The target is an SH3 domain-containing protein from Anaerococcus.

Target sequence: MTYNPQHIEIKENKKSKYIDEEVQINGLYETIEDAKMYSKADDSTAFDSLDKGSVVTILEEAEKGFVRVDYNGNQAYVKVSLLKGI

Starting antibody Fv, numbered sequentially along each chain: VH: EVQLQQSGPGLVKPSQTLSLTCAISGDLDSKTIDLWNWIRQSPSRGLEWLGRTYYYKRWHNDYAVSVKSRITINPDTSKNQFSLQLNSVTPEDTAVYYCARLPVPRYGQPPGEPNIVWGQGTMVTVSS VL: QAVVTQPASVSGSPGQSITISCTGTSSDVGGLAEVSWYQQHPGKAPKLIIYENSKRPSGISYRFSGSKSGNTASLTISGLQAEDEANYYCSSNLDFTSFGGGTKVTVL

Structure prediction before any mutation:
Amino acid sequence: MTYNPQHIEIKENKKSKYIDEEVQINGLYETIEDAKMYSKADDSTAFDSLDKGSVVTILEEAEKGFVRVDYNGNQAYVKVSLLKGI
Amino acid sequence: EVQLQQSGPGLVKPSQTLSLTCAISGDLDSKTIDLWNWIRQSPSRGLEWLGRTYYYKRWHNDYAVSVKSRITINPDTSKNQFSLQLNSVTPEDTAVYYCARLPVPRYGQPPGEPNIVWGQGTMVTVSS
Amino acid sequence: QAVVTQPASVSGSPGQSITISCTGTSSDVGGLAEVSWYQQHPGKAPKLIIYENSKRPSGISYRFSGSKSGNTASLTISGLQAEDEANYYCSSNLDFTSFGGGTKVTVL
């Protein structure tokens, strides 16, 4: 998918955006609810949390619905379903 | 294009508050979210990011862990400026302070060449 | 916390090529990290010379090239000139949160 000027205007849909939209590496994303931070792309590795409305940069698409993000120079994995592009 | 002009005192006494201002001039691109950063540089610490402010639905702040308890960065949209306040300074806060703009394309916009802009730098000495 | 490591100094003669390394983890330098390089002359702010590992902003000489292999990013300056004498910093990304310690380049 090329970077398309037809940006989807309806971003408030409460369903996950991962299936409907391509992840933009190095793009800014906002948490749509409180989101756990994980040290690996693995549900057992949670070590912290991001409040709803936190802004992160996506660095990498990972397995199991995780993405690796940067938040204030700290890297972690977050469920992509909890992020929307901004 | 966009220019950043810094101002503020170059000498601050220990335990007082360091206060700097960065004035923004030029045209901003509505297709980016502009991150307004403060960075400092000293021989002992090198280049060190302190924090940023930016607008998305509301003003956000991100602060480096090392200074989070002492730092405040505020936008002043009426003067087209943003400021740094660093409380309870010690001689270890002696550094050249820079403001810097990092524009990030909004979601759905094509990536472009980063147009990073730095202020001229302000030498701040913390000394009695 | 991203950590990148650079040599303290590198020197070369005019006309030669030099390379500055920037080493870190697969997260900080390798993998999908997008390493940036800055040049800083004395008394001046840093200037971006390489972003996204290898791209040059407009106005940056072709003599500057960036590359990455494994967990090491490299800045190569070819055709070394006196004005290249400066400090050079790498960062694991563009957002200012992870600078290396800097490398002083001396032109002999």
């Amino acid at each position: 998918m090329t970077y398309n000027p037809q940006h989807i205007e309806i971003k408030e849909n409460k369903k996950s955006k991962y299936i409907d939209e391509e992840v933009q590496i190095n793009g800014l994303y906002e948490t749509i609810e409180d989101a756990k931070m994980y040290s690996k792309a693995d549900d057992s590795t949670a070590f912290d949390s991001l409040d709803k409305g936190s802004v992160v940069t996506i660095l990498e698409e990972a397995e199991k619905g995780f993405v690796r993000v940067d938040y204030n120079g700290n890297q972690a994995y977050v469920k992509v379903s909890l992020l929307k592009g901004i | 294009e966009v220019q950043l002009q810094q101002s503020g005192p170059g000498l601050v006494k220990p335990s007082q508050t360091l206060s700097l201002t960065c004035a923004i001039s030029g045209d901003l691109d509505s297709k980016t979210i502009d991150l307004w950063n403060w960075i400092r540089q000293s021989p002992s610490r090198g280049l060190e990011w302190l924090g940023r402010t930016y607008y998305y639905k509301r003003w956000h702040n991100d602060y480096a862990v090392s200074v989070k308890s002492r730092i405040t960065i505020n936008p002043d949209t009426s003067k087209n400026q943003f400021s740094l306040q660093l409380n309870s300074v010690t001689p270890e806060d002696t550094a050249v302070y820079y403001c810097a703009r990092l524009p990030v394309p909004r979601y759905g916009q094509p990536p472009g060449e980063p147009n990073i802009v730095w202020g001229q730098g302000t030498m701040v000495t913390v000394s009695s | 916390q991203a950590v990148v490591t650079q040599p303290a100094s590198v020197s070369g003669s005019p006309g030669q090529s030099i390379t500055i390394s920037c080493t870190g983890t697969s997260s900080d330098v390798g993998g999908l990290a997008e390493v940036s390089w800055y040049q800083q002359h004395p008394g001046k702010a840093p200037k971006l010379i390489i972003y996204e590992n290898s791209k040059r902003p407009s106005g940056i000489s072709y003599r500057f090239s960036g590359s990455k292999s494994g967990n090491t990013a490299s800045l190569t300056i070819s055709g070394l000139q006196a004005e290249d004498e400066a400090n050079y910093y790498c960062s694991s990304n563009l957002d200012f949160t992870s600078f290396g310690g800097g490398t002083k380049v001396t032109v002999l």

All structures and effects described here are a model's predictions, plausible but untested by experiment.

The first mutant is VH Lys31Arg, in CDR-H1. The starting antibody has no reliably modelled position on the target, so the lysine has no assignable contacts. Predicted affinity is lower, and the start remains the incumbent, the best design so far. The mutant cannot be placed reliably either, which leaves the drop unexplained.

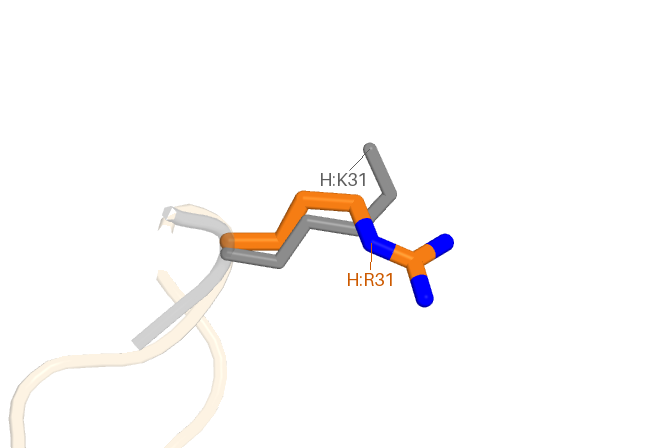
VH Lys31Arg, with the old side chain gray and the new one orange; target residues, blue in these close-ups, are too distant to appear here. These views use one predicted model apiece and draw its polar contacts as dashes; the text goes by what most predictions agree on, which may be fewer bonds.

VL Asp28Gly removes a CDR-L1 side chain whose contacts are likewise unknown. Computed binding goes up sharply, and this mutant becomes the incumbent. The antibody now takes a defined position, with Gly28 just brushing target Arg68, Gln75 and Tyr77. Such faint contacts suggest that the benefit comes from losing the aspartate, which may have hindered the loop's fit.

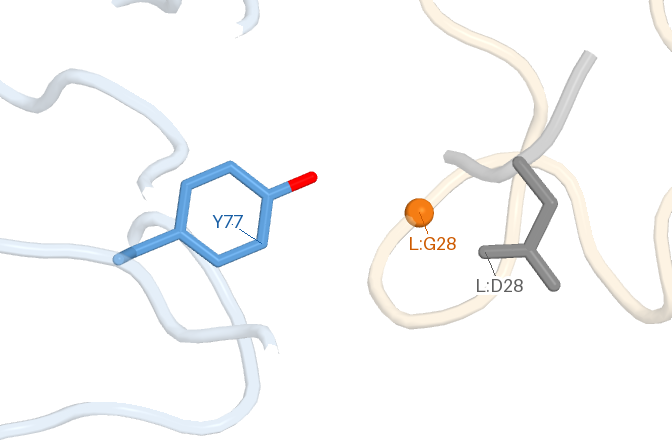
VL Asp28Gly near target Tyr77, with the old binder laid onto the new pose.

In CDR-H1, VH Asp27Pro replaces a residue that grazes target Met1. Predicted affinity is essentially unchanged, so the incumbent stays. Proline finds no lasting partner, implying that the original contact contributes little.

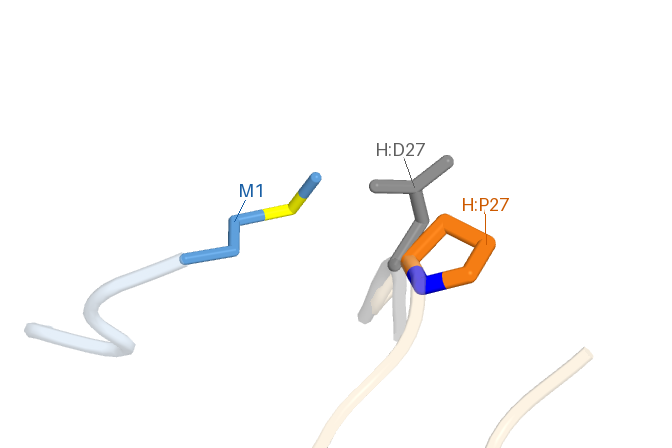
VH Asp27Pro beside target Met1.

VH Asp34Val alters another CDR-H1 aspartate, this one in light contact with target Tyr3. The mutation is predicted to diminish binding and is dropped. Valine makes no stable contact, and VH Leu28, Tyr55 and Trp59 lose their packing against target Tyr3, Gln6 and Pro5, respectively. The aspartate may help position the surrounding loops.

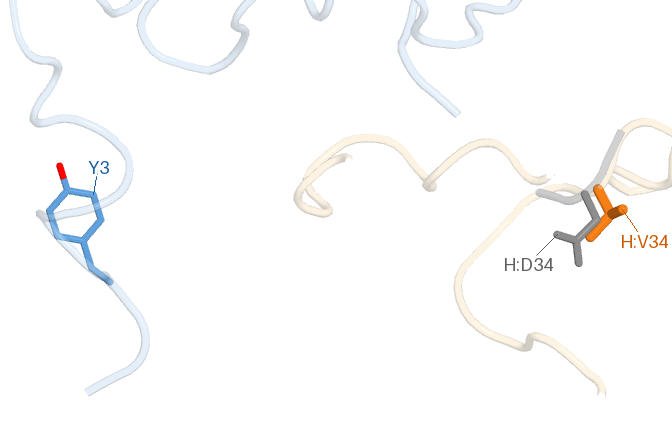
VH Asp34Val with target Tyr3.

VH Leu28Val + Ser30Ala trims CDR-H1 residues that rest against target Tyr3 and Ile8, respectively. Computed binding holds about level, and neither mutation is kept. Valine still meets Tyr3, while alanine only skims Ile8. New hydrogen bonds from the VL backbone to target Gly73 and Gln75 may offset one lost between VH Asn80 and target Met1.

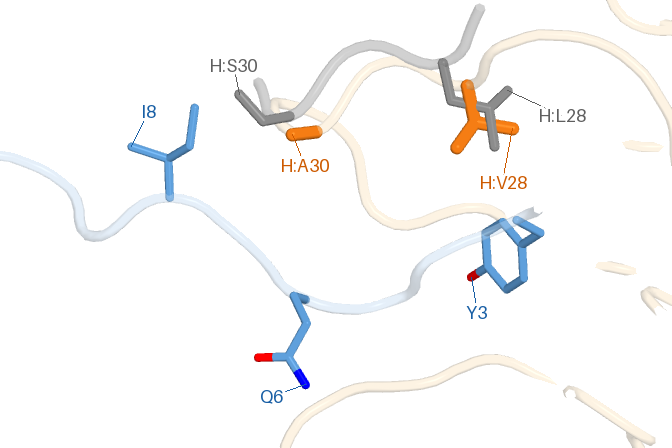
VH Leu28Val + Ser30Ala among target Tyr3, Gln6 and Ile8.

VH Asp34Val + VL Leu94Thr pairs the earlier mutation near target Tyr3 with one in CDR-L3, where leucine lightly touches target Asn26. Predicted affinity is much lower, and the incumbent stands. Threonine keeps that faint contact, but the antibody shifts and loses packing, including that of VH Ile33 on target Leu28. VH Asp34Val is unfavorable alone; the threonine's own effect is not isolated.

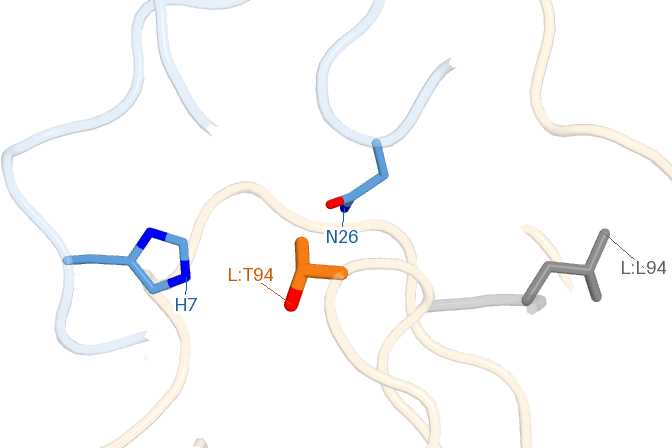
VL Leu94Thr with target His7 and Asn26.

VL Leu32Glu puts an acid in CDR-L1, at a residue whose backbone hydrogen-bonds to target Arg68. Computed binding goes down steeply, and the mutant is discarded. Glutamate lies against target Glu60 and Glu61, the Arg68 bond disappears, and CDR-H3 loses its backbone bonds to target Gln24. Repulsion from Glu61 is a likely cause.

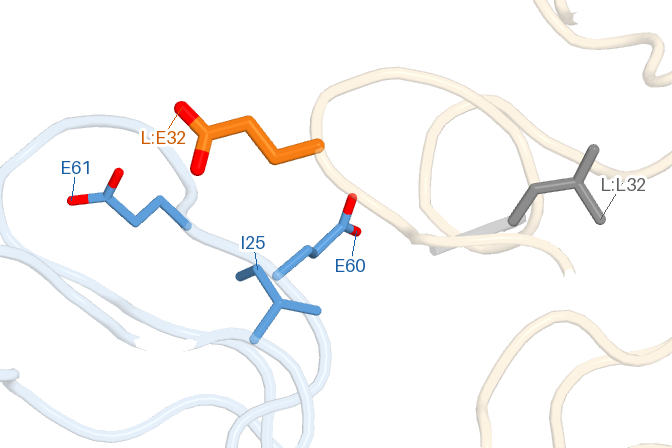
VL Leu32Glu with target Ile25, Glu60 and Glu61.

Back in CDR-H1, VH Leu28Pro + Ile33Met changes a leucine that sits against target Tyr3 and an isoleucine that contacts target Leu28 and Ile86. The pair is predicted to diminish binding and is set aside. Proline lets go of Tyr3, methionine retains only Ile86, and packing on target Pro5 and Gln6 is lost. Either a constrained backbone or a poorer hydrophobic fit could be responsible.

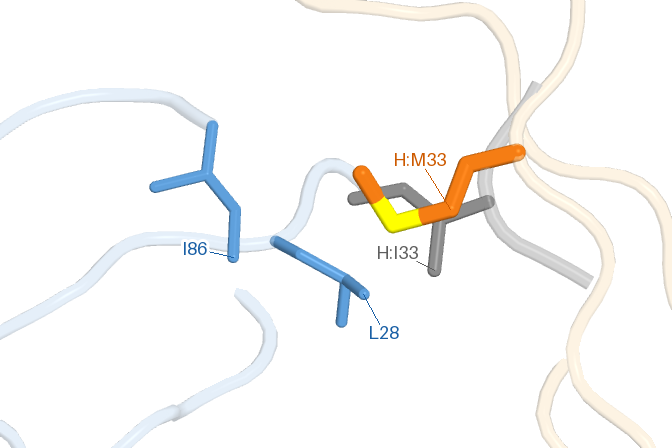
VH Ile33Met beside target Leu28 and Ile86.

Next comes VH His60Gln + VL Asp95Gly. The CDR-H2 histidine grazes target Gly53 and Val55, and the CDR-L3 aspartate lies near target Asp70. Predicted affinity is higher, so both mutations join VL Asp28Gly in the incumbent. Neither new residue holds a steady contact, but VL Leu94 and Thr97 gain packing on target Asn26 and Asp70, as does VH Tyr56 on target Glu30. Relief of repulsion between the aspartates is plausible, though neither mutation is tested alone.

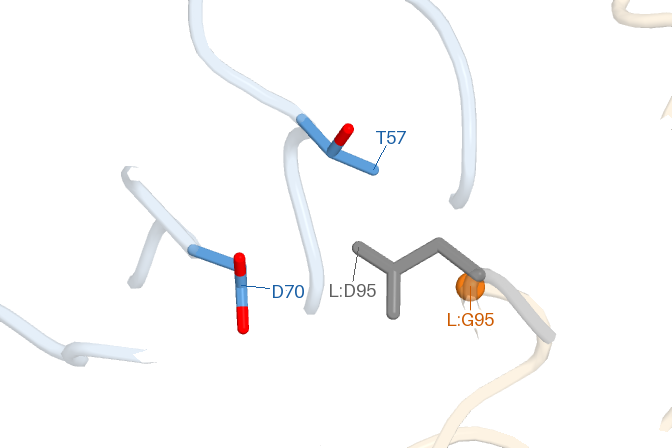
VL Asp95Gly with target Thr57 and Asp70.

VH Tyr56Phe + Tyr107Gly changes tyrosines in CDR-H2 and CDR-H3. Tyr56 hydrogen-bonds to target Glu30 and presses against it, Val55 and Ile86. Tyr107 nestles among target Gln24, Tyr29, Gly85 and Ile86, bonding to the backbones of Asp20 and Ile86. Computed binding falls a long way, and the pair is rejected. Phenylalanine keeps only Ile86, while glycine merely brushes Gln24 and Ile86. Losing the ring at VH 107 is probably costly, but the missing hydroxyl at VH 56 may matter too.

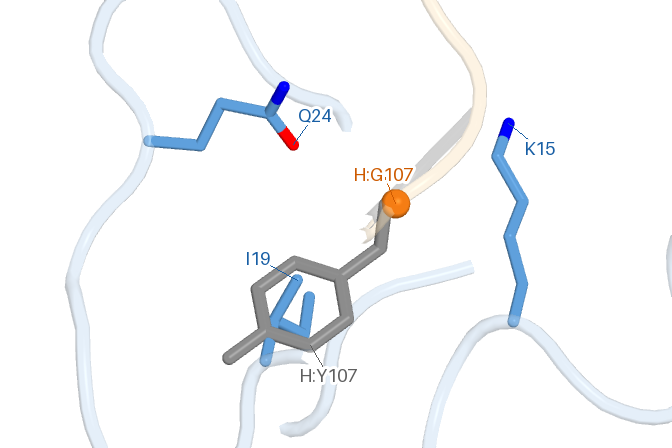
VH Tyr107Gly with target Lys15, Ile19 and Gln24.

VH Tyr107Phe removes just the hydroxyl that bonds to the backbone of target Asp20. Predicted affinity is about the same, and the incumbent keeps its tyrosine. Phenylalanine preserves the ring's packing and the backbone bond to target Ile86, so the hydroxyl appears dispensable.

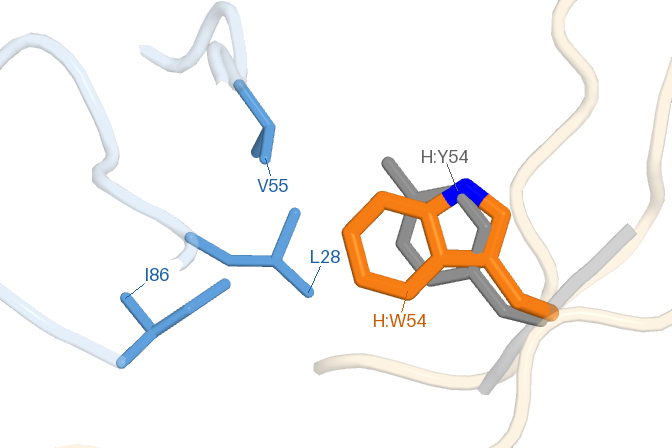
VH Tyr107Phe amid target residues including Asp20, Gln24, Tyr29, Gly85 and Ile86.

In CDR-H2, VH Lys57Asn replaces a lysine that forms a salt bridge with target Glu30 and also sits near target Lys84. Computed binding hardly moves, and the mutation is not adopted. Asparagine has no persistent contact. Giving up an attraction and a repulsion together may leave little net effect.

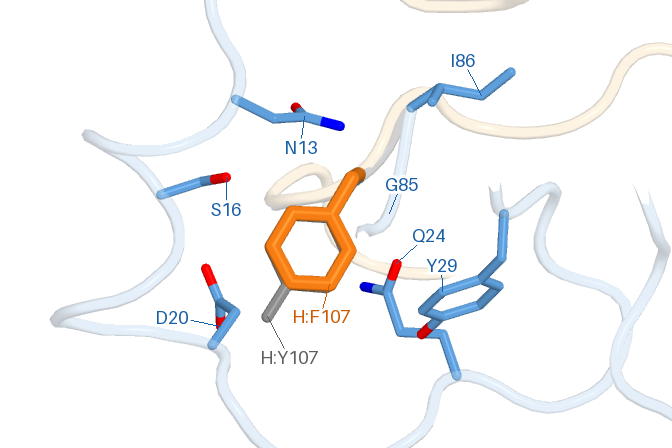
VH Lys57Asn, with no target residue close enough to draw.

VH Tyr56Arg + VL Thr97Arg changes the tyrosine bonded to target Glu30 and a CDR-L3 threonine that hydrogen-bonds to target Asp70 while lying against it and Gly73. The combination is predicted to diminish binding greatly, leaving the incumbent in place. Salt bridges do form, from VH Arg56 to target Glu12 and Glu30 and from VL Arg97 to target Asp70. However, Arg56 is also near target Lys84, VH Trp49 leaves target Asn72, and CDR-H3 loses its bonds to target Gln24. Accommodating the long side chains may cost more than the charge pairs return.

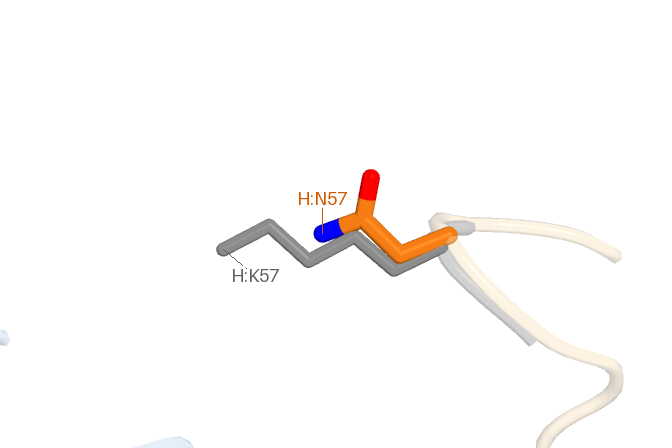
VH Lys57Asn, with the old binder laid onto the new pose and no target residue in range.



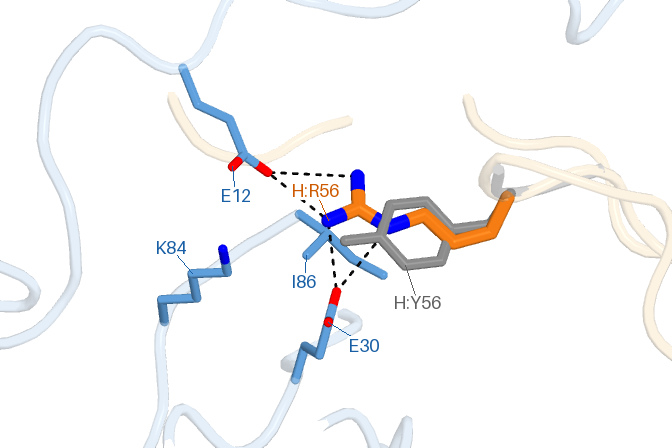
VH Tyr56Arg with target Glu12, Glu30, Lys84 and Ile86.

VH Leu35Phe enlarges a CDR-H1 residue that only just reaches target Leu28. Predicted affinity is lower, so leucine stays. The ring packs against Leu28, but VH Gly108 and Gln109 lose their backbone bonds to target Gln24. The added bulk may nudge CDR-H3 out of place.

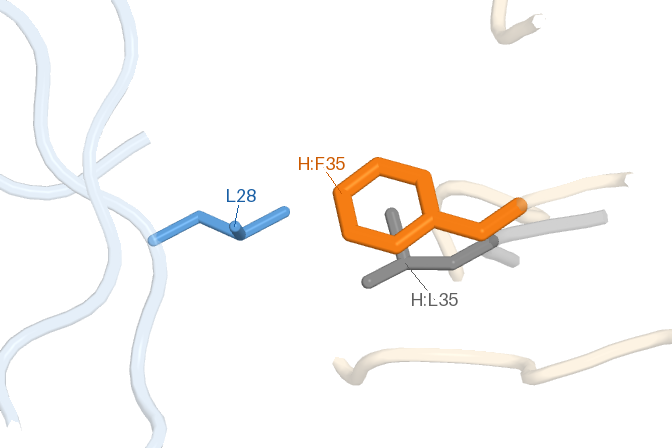
VH Leu35Phe beside target Leu28.

VH Lys57His revisits the lysine near target Glu30 and Lys84. There is no appreciable change in computed binding, and the incumbent is retained. Like asparagine, histidine makes no steady contact, reinforcing the idea that this salt bridge brings little net benefit.

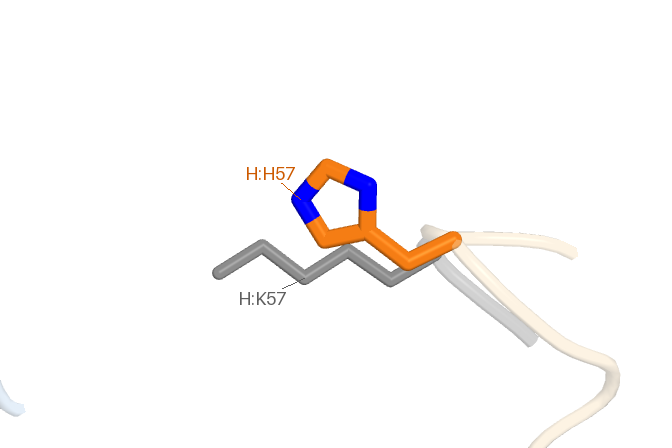
VH Lys57His, with no target residue in range.

VL Gly28Glu returns an acid to the CDR-L1 position that skims target Arg68, Gln75 and Tyr77. Predicted affinity stays roughly level, and glycine is kept. Glutamate has no stable target contact. Its tolerance suggests that the original problem is specific to aspartate, perhaps its short side chain's influence on the backbone, rather than negative charge in general.

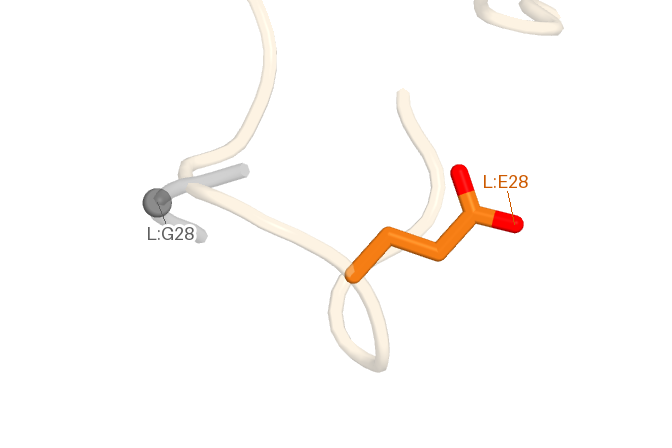
VL Gly28Glu, with no target residue near enough to show.

VL Thr97Leu puts a larger, nonpolar side chain in place of the threonine that bonds to target Asp70 and touches Gly73. Computed binding goes down sharply, and the mutant is dropped. The antibody adopts a different pose in which leucine has no lasting contact. The lost hydrogen bond, the extra bulk or both could explain this.

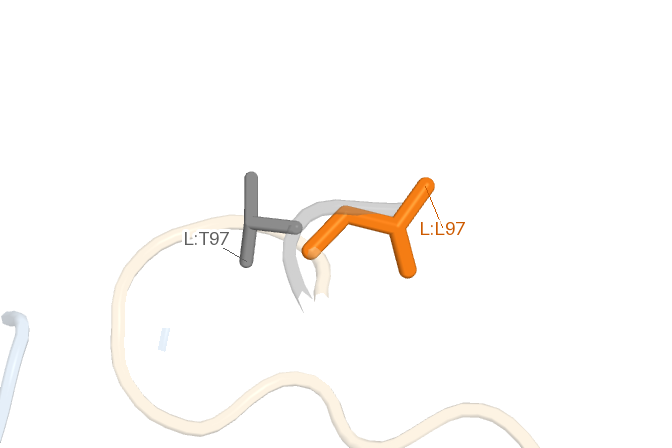
VL Thr97Leu, with no target residue within drawing distance.

The best design overall carries VH His60Gln + VL Asp28Gly + VL Asp95Gly. Its predicted affinity is far higher than the start's, and its interface is modelled with confidence.

Final design: VH: EVQLQQSGPGLVKPSQTLSLTCAISGDLDSKTIDLWNWIRQSPSRGLEWLGRTYYYKRWQNDYAVSVKSRITINPDTSKNQFSLQLNSVTPEDTAVYYCARLPVPRYGQPPGEPNIVWGQGTMVTVSS VL: QAVVTQPASVSGSPGQSITISCTGTSSGVGGLAEVSWYQQHPGKAPKLIIYENSKRPSGISYRFSGSKSGNTASLTISGLQAEDEANYYCSSNLGFTSFGGGTKVTVL

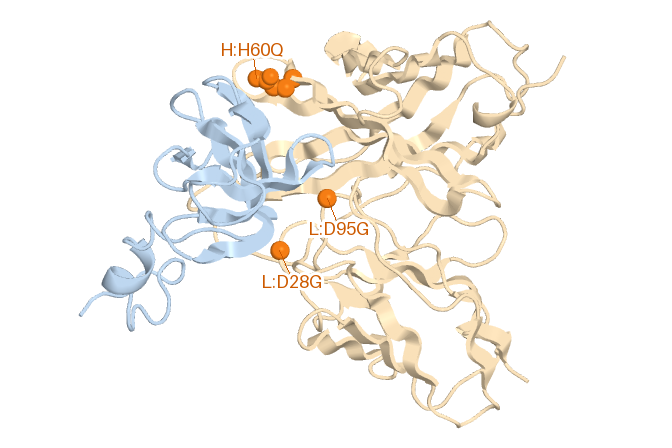
The final complex, with the target pale blue, the binder pale orange and the side chains that differ from the start as orange spheres.

On VH, the predictions favor hydrophobic side chains around target Leu28, Val55 and Ile86, supplied by Ile33, Tyr54, Tyr56 and Val104, with Tyr56 also bonding to target Glu30. They favor an aromatic ring at VH 107, either tyrosine or phenylalanine, and a CDR-H3 backbone that reaches target Gln24. VH 57 is more forgiving.

On VL, they favor a CDR-L1 backbone free to bond with target Arg68 and Gln75, glycine or glutamate over aspartate at position 28, and a small hydrogen-bonding threonine at 97 facing target Asp70. They argue against an acid at VL 32, and possibly at VL 95, where the target has acids nearby. Extra bulk also calls for caution: in these models, a new local contact often comes at the expense of hydrogen bonds elsewhere.